# Fitting a nanobody to the strands of a UbiC transcription regulator-associated domain

A surface that mixes nonpolar and charged side chains poses a double problem: a binder has to cover the greasy parts while compensating any charge that it shields from water. Such was the site here, a stretch of β-strands and loops on a UbiC transcription regulator-associated domain-containing protein from Pseudonocardiaceae.

Target sequence: MYARLEESGRRVASFAEKVGSRMPTPEEASRLQLGQGVTVLTVARVAYAQDGTPLEVNDMVLPADRCELTYEWTAD

Starting nanobody: QVQLVESGGGLVQAGGSLRLSCAASGSISSFLLTGWYRQAPGKQRELVAAILIDGRTSYADSVKGRFTLSRDNAKNTVYLQMNSLKPEDTAVYYCNVLDDRLYWGQGTQVTVSS

Folding the sequences together gives this model.
């Protein structure tokens, strides 16, 4: 789920995120207690510094029948 | 679901060069991040070089000007050209990618003798 930041002292300036869906792996199905045929949402995010240095990586696997993603941000 | 295979490591004298390869089982143009990391004995894994989905590259300060990251989309392979190698570059080098999850290769040993 979480990979540690590089110890650069740099601040997070931006994120890139990839949202997808797929069938779970057997390990994911067991860990999340998924019913047969239940898909997962996948969310992968990298945080990076102003110069493009990757600082932090997160990935999540969520049960698609019980979870949804909601986003809000300002236009400027 | 992504498999990564590193190659190109070995023993080299200080001042020498090596080129590392990382072959991916998926399309490398779709990855949010593709990178090379290294881990020396007794130390934490550290970033060497990375390329983001928008094409920007970044390098650790300790390797700038000596290492060059490139990719060949047709072969789904990422390269690390390592020039002017120093003993402190000795480490296991890992490639990684961020797709739906973070994936790591098994690593390739680079040993630089003085």
């Amino acid at each position: 789920m979480y990979a540690r930041l590089e110890e650069s002292g740099r601040r997070v300036a931006s994120f890139a995120e990839k949202v997808g869906s797929r069938m779970p792996t057997p390990e994911e199905a067991s860990r999340l207690q998924l019913g047969q045929g239940v898909t997962v949402l996948t969310v992968a995010r990298v945080a990076y510094a102003q110069d493009g240095t990757p600082l932090e990586v997160n990935d999540m696997v969520l049960p698609a029948d019980r979870c949804e993603l909601t986003y809000e941000w300002t236009a400027d | 679901q992504v498999q990564l295979v590193e190659s190109g490591g070995g023993l080299v004298q200080a001042g020498g060069s090596l080129r590392l390869s990382c072959a991916a089982s998926g399309s490398i143009s779709s990855f949010l991040l593709t990178g090379w990391y290294r881990q020396a004995p007794g130390k934490q894994r550290e970033l060497v070089a990375a390329i983001l989905i928008d094409g920007r590259t970044s390098y650790a300060d300790s390797v700038k000007g000596r290492f060059t990251l490139s990719r060949d989309n047709a072969k789904n392979t990422v390269y690390l050209q390592m020039n002017s190698l120093k003993p402190e570059d000795t480490a296991v080098y890992y490639c990684n990618v961020l797709d739906d999850r973070l994936y790591w290769g098994q690593g390739t040993q680079v040993t630089v003798s003085s």

All structures were generated by a model, and all effects on binding were predicted from them, not measured. Residues are numbered sequentially along each chain, not by an antibody scheme.

## The CDR3 edge

The first mutant carried Asp100→Val in the binder's CDR3, where the aspartate had formed a salt bridge with target Arg22 and rested against Thr42. In silico, the mutation lowered affinity sharply. Valine only grazed target Ala44 and Asp59. Binder Ser58 gained a hydrogen bond to target Thr53, but binder Arg101 lost its contacts with target Glu28 and Asp59, and binder Leu102 its backbone hydrogen bond. Removing the charge apparently unsettled the neighbouring loop residues too.

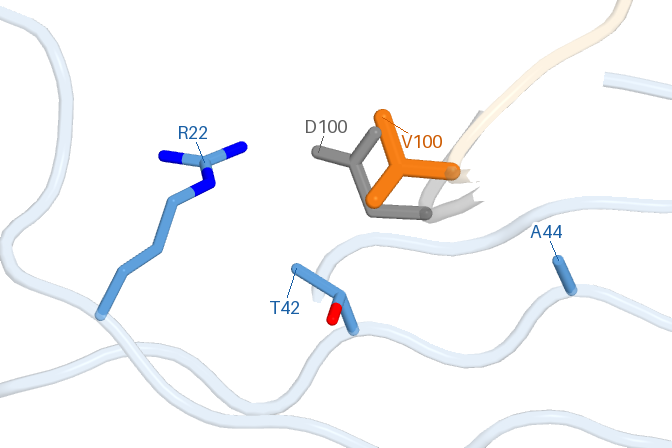
Asp100→Val near target Arg22, Thr42 and Ala44, with the old side chain gray, the new one orange and target residues blue. Dashes in these pictures mark polar contacts in a single prediction; the description keeps to bonds found in a majority of the models.

Leu102→Phe replaced a leucine that lay against target Val57 and hydrogen-bonded through its backbone to Asp59. With phenylalanine present, the binder's hold was predicted to loosen greatly. The new residue kept those contacts and reached target Met1, but binder Leu98 came away from target Val46. The ring may have been too bulky to fit without disturbing nearby packing.

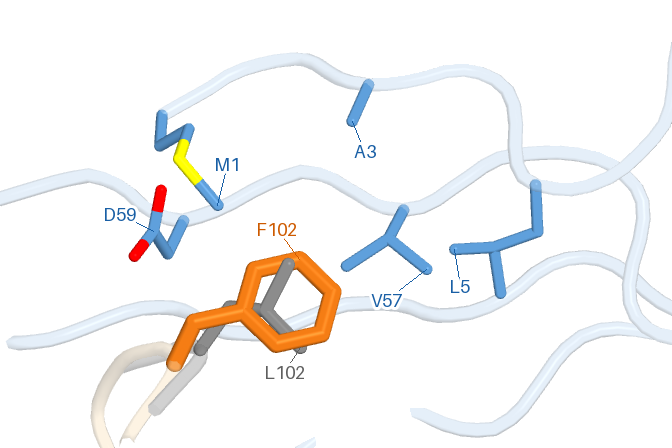
Leu102→Phe near target Met1, Val57 and Asp59.

## CDR1 along the target strand

Ser30→Thr altered a residue whose backbone hydrogen-bonded to target Lys18. The model left the interface about as strong as before, and the mutation was not kept. Threonine made the same bond, which plausibly depended little on the side chain.

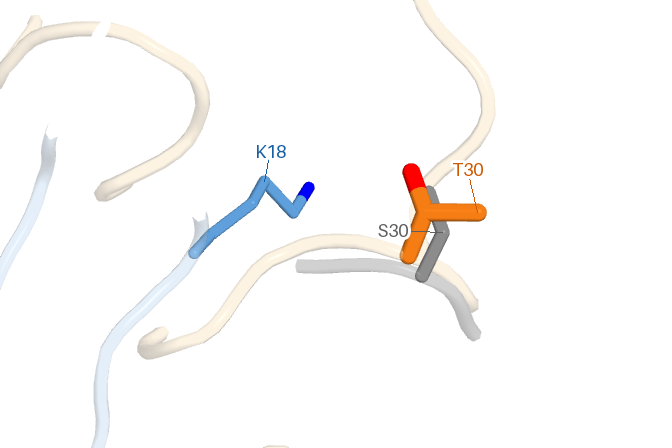
Ser30→Thr beside target Lys18.

Leu32→Tyr changed a side chain nestled among target Ala16, Glu17, Lys18 and Ala44. Predicted binding was far weaker than for the running best. The mutant could not be placed reliably, so its contacts were unknown, although tyrosine may simply have been too large for the space.

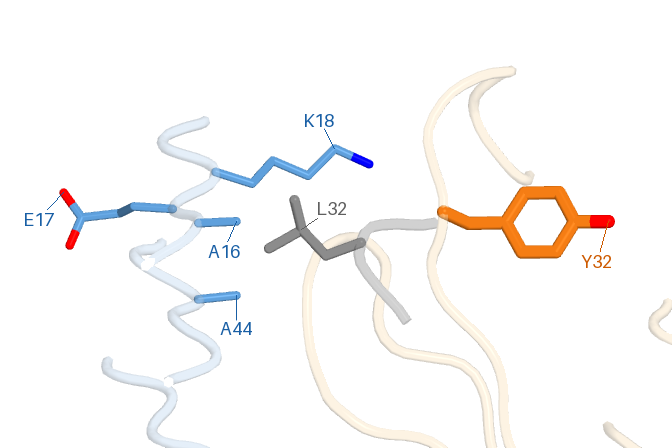
Leu32→Tyr laid onto the earlier design's pose, with target Ala16, Glu17, Lys18 and Ala44.

## The leucines around target Val57

Leu102→Ile returned to the leucine that met target Val57 and Asp59. In silico, affinity hardly changed, and the starting design remained the running best. Isoleucine touched both residues and kept the backbone bond, while binder Gln1 picked up target Thr25. An aliphatic side chain of equal size seemed to serve equally well.

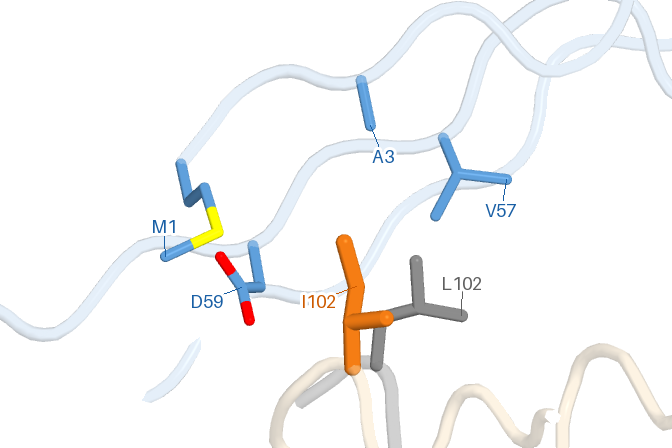
Leu102→Ile near target Val57 and Asp59.

Leu98→Ala shortened a CDR3 side chain that had covered target Ala44, Val46 and Val57. With alanine there, the binder's hold was expected to loosen. The methyl group scarcely reached the valines. Binder Leu32 gained contact with target Val46, but binder Arg101 lost its salt bridge to target Glu28, and binder Leu102 its backbone bond. The nonpolar patch was probably left underfilled.

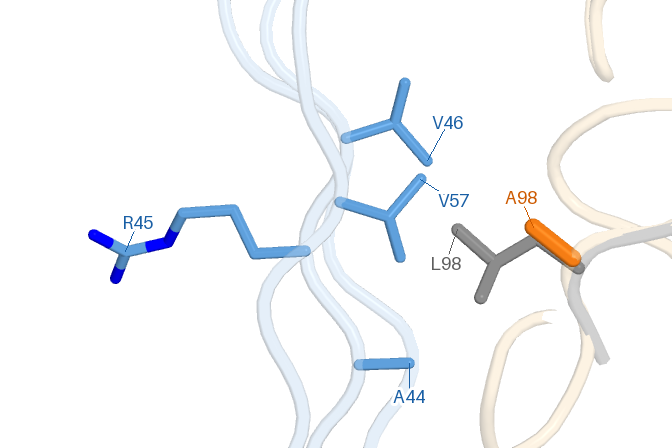
Leu98→Ala near target Ala44, Val46 and Val57.

Leu102→Val trimmed the leucine beside target Val57 and Asp59. The model judged the interface about equally strong, so leucine stayed. Valine no longer touched target Val57 but preserved the backbone bond to Asp59. Taken together, the mutants at this position suggested that losing a little packing mattered much less than adding aromatic bulk.

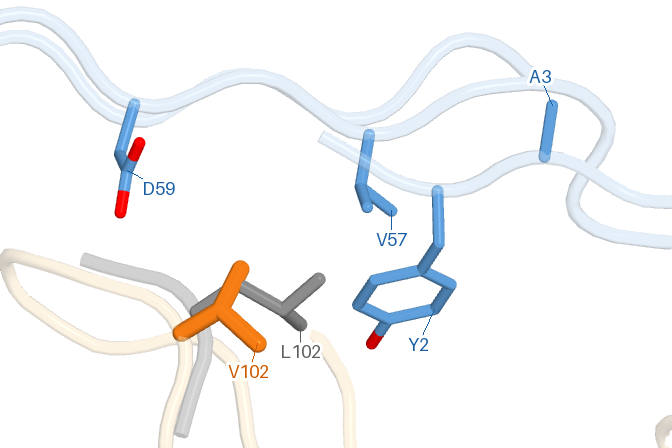
Leu102→Val near target Tyr2, Ala3, Val57 and Asp59.

Leu33→Phe enlarged a CDR1 residue that had leaned on target Pro54. Predicted binding improved, and this mutant became the running best. The ring retained target Pro54 and extended to Leu5, Val46 and Val57, while binder framework residue Leu47 met target Thr53. Binder Arg101 lost its salt bridge and binder Leu102 its contacts with target Val57 and Asp59, but burying more nonpolar surface apparently outweighed those losses.

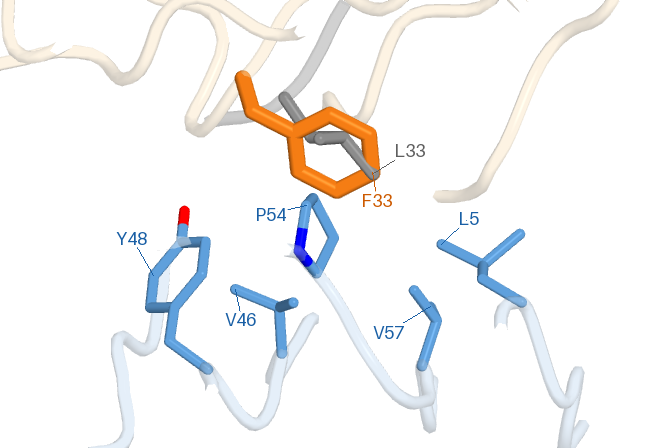
Leu33→Phe among target Leu5, Val46, Tyr48, Pro54 and Val57.

## The CDR3 aspartates and the adjoining nonpolar patch

Asp100→Val was then made with Phe33 in place, again replacing the partner of target Arg22 and Thr42. In silico, affinity fell steeply. No reliable binding arrangement emerged, which suggested that the added packing in CDR1 could not make up for the missing salt bridge.

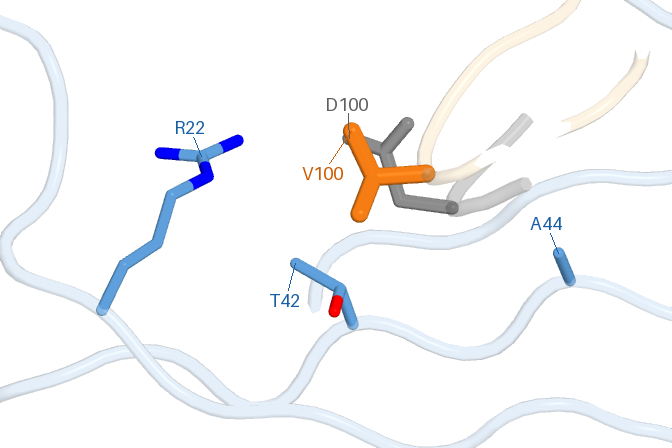
Asp100→Val near target Arg22, Thr42 and Ala44.

Asp99→Glu lengthened the side chain that formed a salt bridge with target Lys18. With glutamate present, the binder's hold was predicted to loosen. The bridge survived, so the contacts did not explain the result. One possibility is that the longer, more flexible side chain cost more to fix in place.

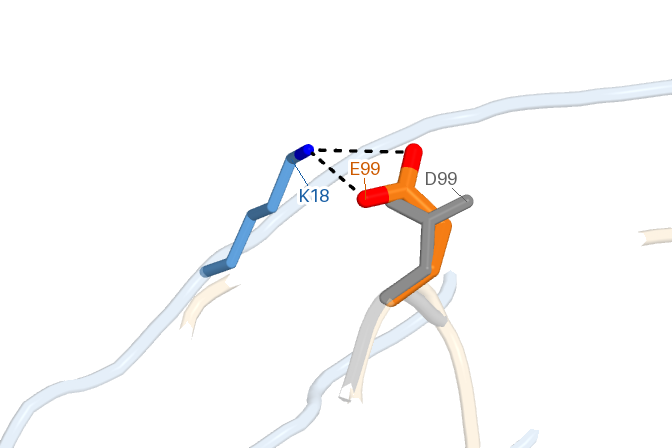
Asp99→Glu beside target Lys18.

Phe33→Tyr added a hydroxyl to the ring lying against target Leu5, Val46, Pro54 and Val57. The model indicated a weaker interface, and phenylalanine stayed. Tyrosine kept those contacts except Val57, and binder Leu32 lost a backbone hydrogen bond that it had made to target Tyr48 in the running best. A hydroxyl is costly to bury among nonpolar groups and may have nudged the loop aside.

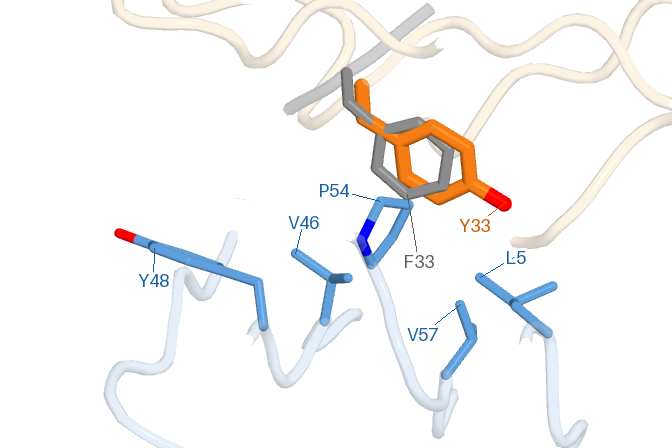
Phe33→Tyr among target Leu5, Val46, Tyr48, Pro54 and Val57.

Asp100→Ile put a branched hydrocarbon where the aspartate had engaged target Arg22 and Thr42. Computed binding was much weaker than for the running best. The model could not settle on a placement for this mutant. Like valine, isoleucine offered the arginine no opposite charge, which was the likely cause.

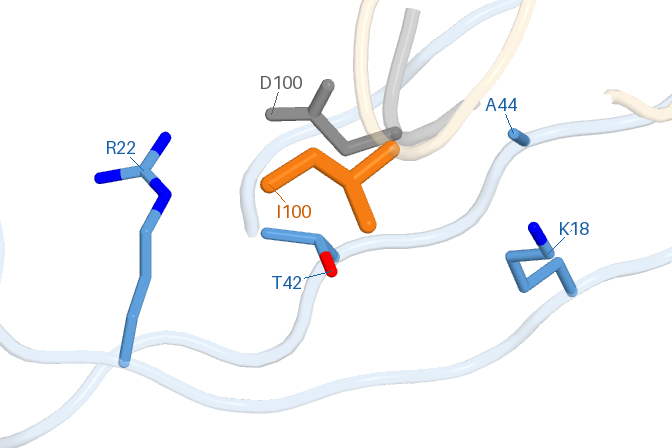
Asp100→Ile near target Lys18, Arg22, Thr42 and Ala44.

Asp99→Gln exchanged the carboxylate paired with target Lys18 for a neutral amide. In silico, this lowered affinity by a wide margin. Glutamine only brushed target Lys18 and Ala44, and the binder shifted. Its Leu32 traded target Lys18 and Tyr48 for Arg45, its Leu47 left target Thr53, and its Arg101 regained target Glu28 while approaching the like-charged Arg22. Since the similarly sized glutamate had cost less, the lost charge probably accounted for the extra damage.

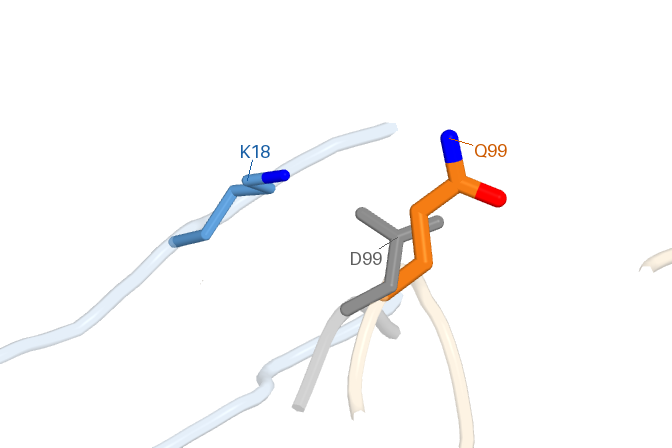
Asp99→Gln beside target Lys18.

Leu98→Met placed an unbranched side chain where leucine had covered target Ala44, Val46 and Val57. With methionine present, the binder's hold was expected to tighten, and the mutation joined Phe33 in the running best. Methionine touched the same residues, while binder Ser58 gained target Gly52 and binder Leu102 recovered target Val57. Its flexible chain may have filled the patch, as alanine could not, while letting the binder settle more closely.

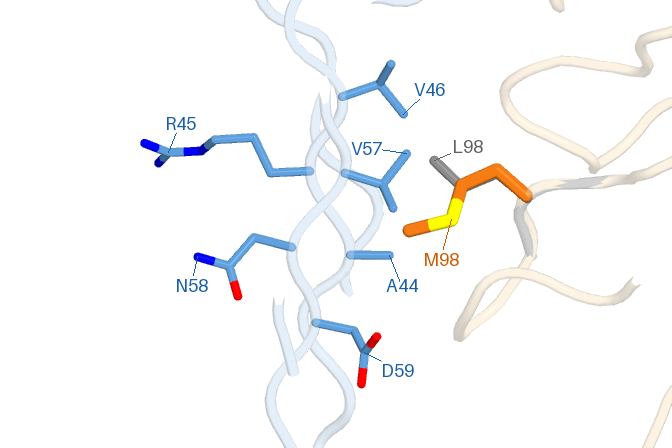
Leu98→Met near target Ala44, Val46 and Val57.

Asp100→Arg reversed the charge of the residue that met target Arg22 and Thr42. The model reported a severely weakened interface. The new arginine lay close to target Arg22, presumably turning an attraction into a repulsion.

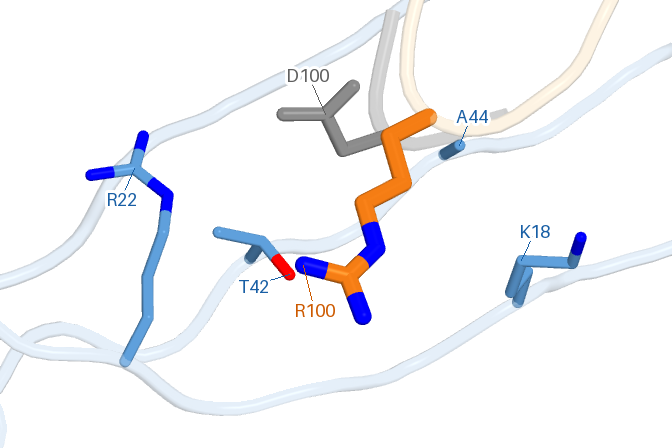
Asp100→Arg near target Lys18, Arg22, Thr42 and Ala44.

Asp100→Phe substituted an aromatic ring for the same partner of target Arg22 and Thr42. Predicted binding weakened relative to the running best, and aspartate stayed. The ring lay against target Lys18, Gly20 and Thr42. That packing may have partly repaid the lost salt bridge, since the penalty was smaller than with valine, isoleucine or arginine.

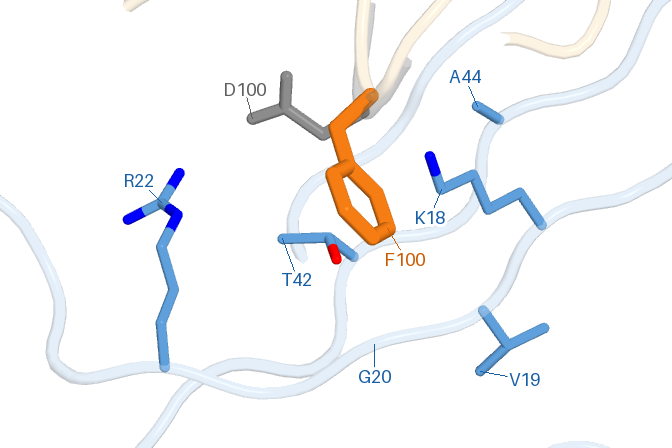
Asp100→Phe near target Lys18, Gly20, Arg22 and Thr42.

## The interface as a whole

The best design overall carried Leu33→Phe/Leu98→Met. It was predicted to bind better than the starting nanobody, and its interface was modelled with confidence.

Final sequence: QVQLVESGGGLVQAGGSLRLSCAASGSISSFLFTGWYRQAPGKQRELVAAILIDGRTSYADSVKGRFTLSRDNAKNTVYLQMNSLKPEDTAVYYCNVMDDRLYWGQGTQVTVSS

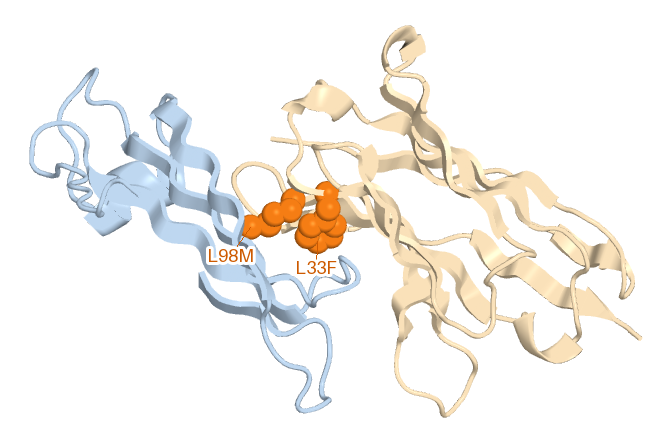
The final complex, with the target pale blue, the binder pale orange and the side chains of Leu33→Phe/Leu98→Met as orange spheres.

The predictions favored a binder that filled the nonpolar patch around target Val46 and Val57 and paired the nearby positive charges. For the patch, they preferred phenylalanine at binder position 33 and flexible methionine at 98, with leucine retained at 32. For the charges, they preferred aspartates at binder positions 99 and 100, facing target Lys18 and Arg22 respectively. Binder position 30 accepted serine or threonine, and 102 accepted leucine, isoleucine or valine.

The same predictions argued against tyrosine at binder position 32 or 33, alanine at 98 and phenylalanine at 102. They also disfavored lengthening the acid at 99 and, most consistently, giving up the negative charge at 99 or 100.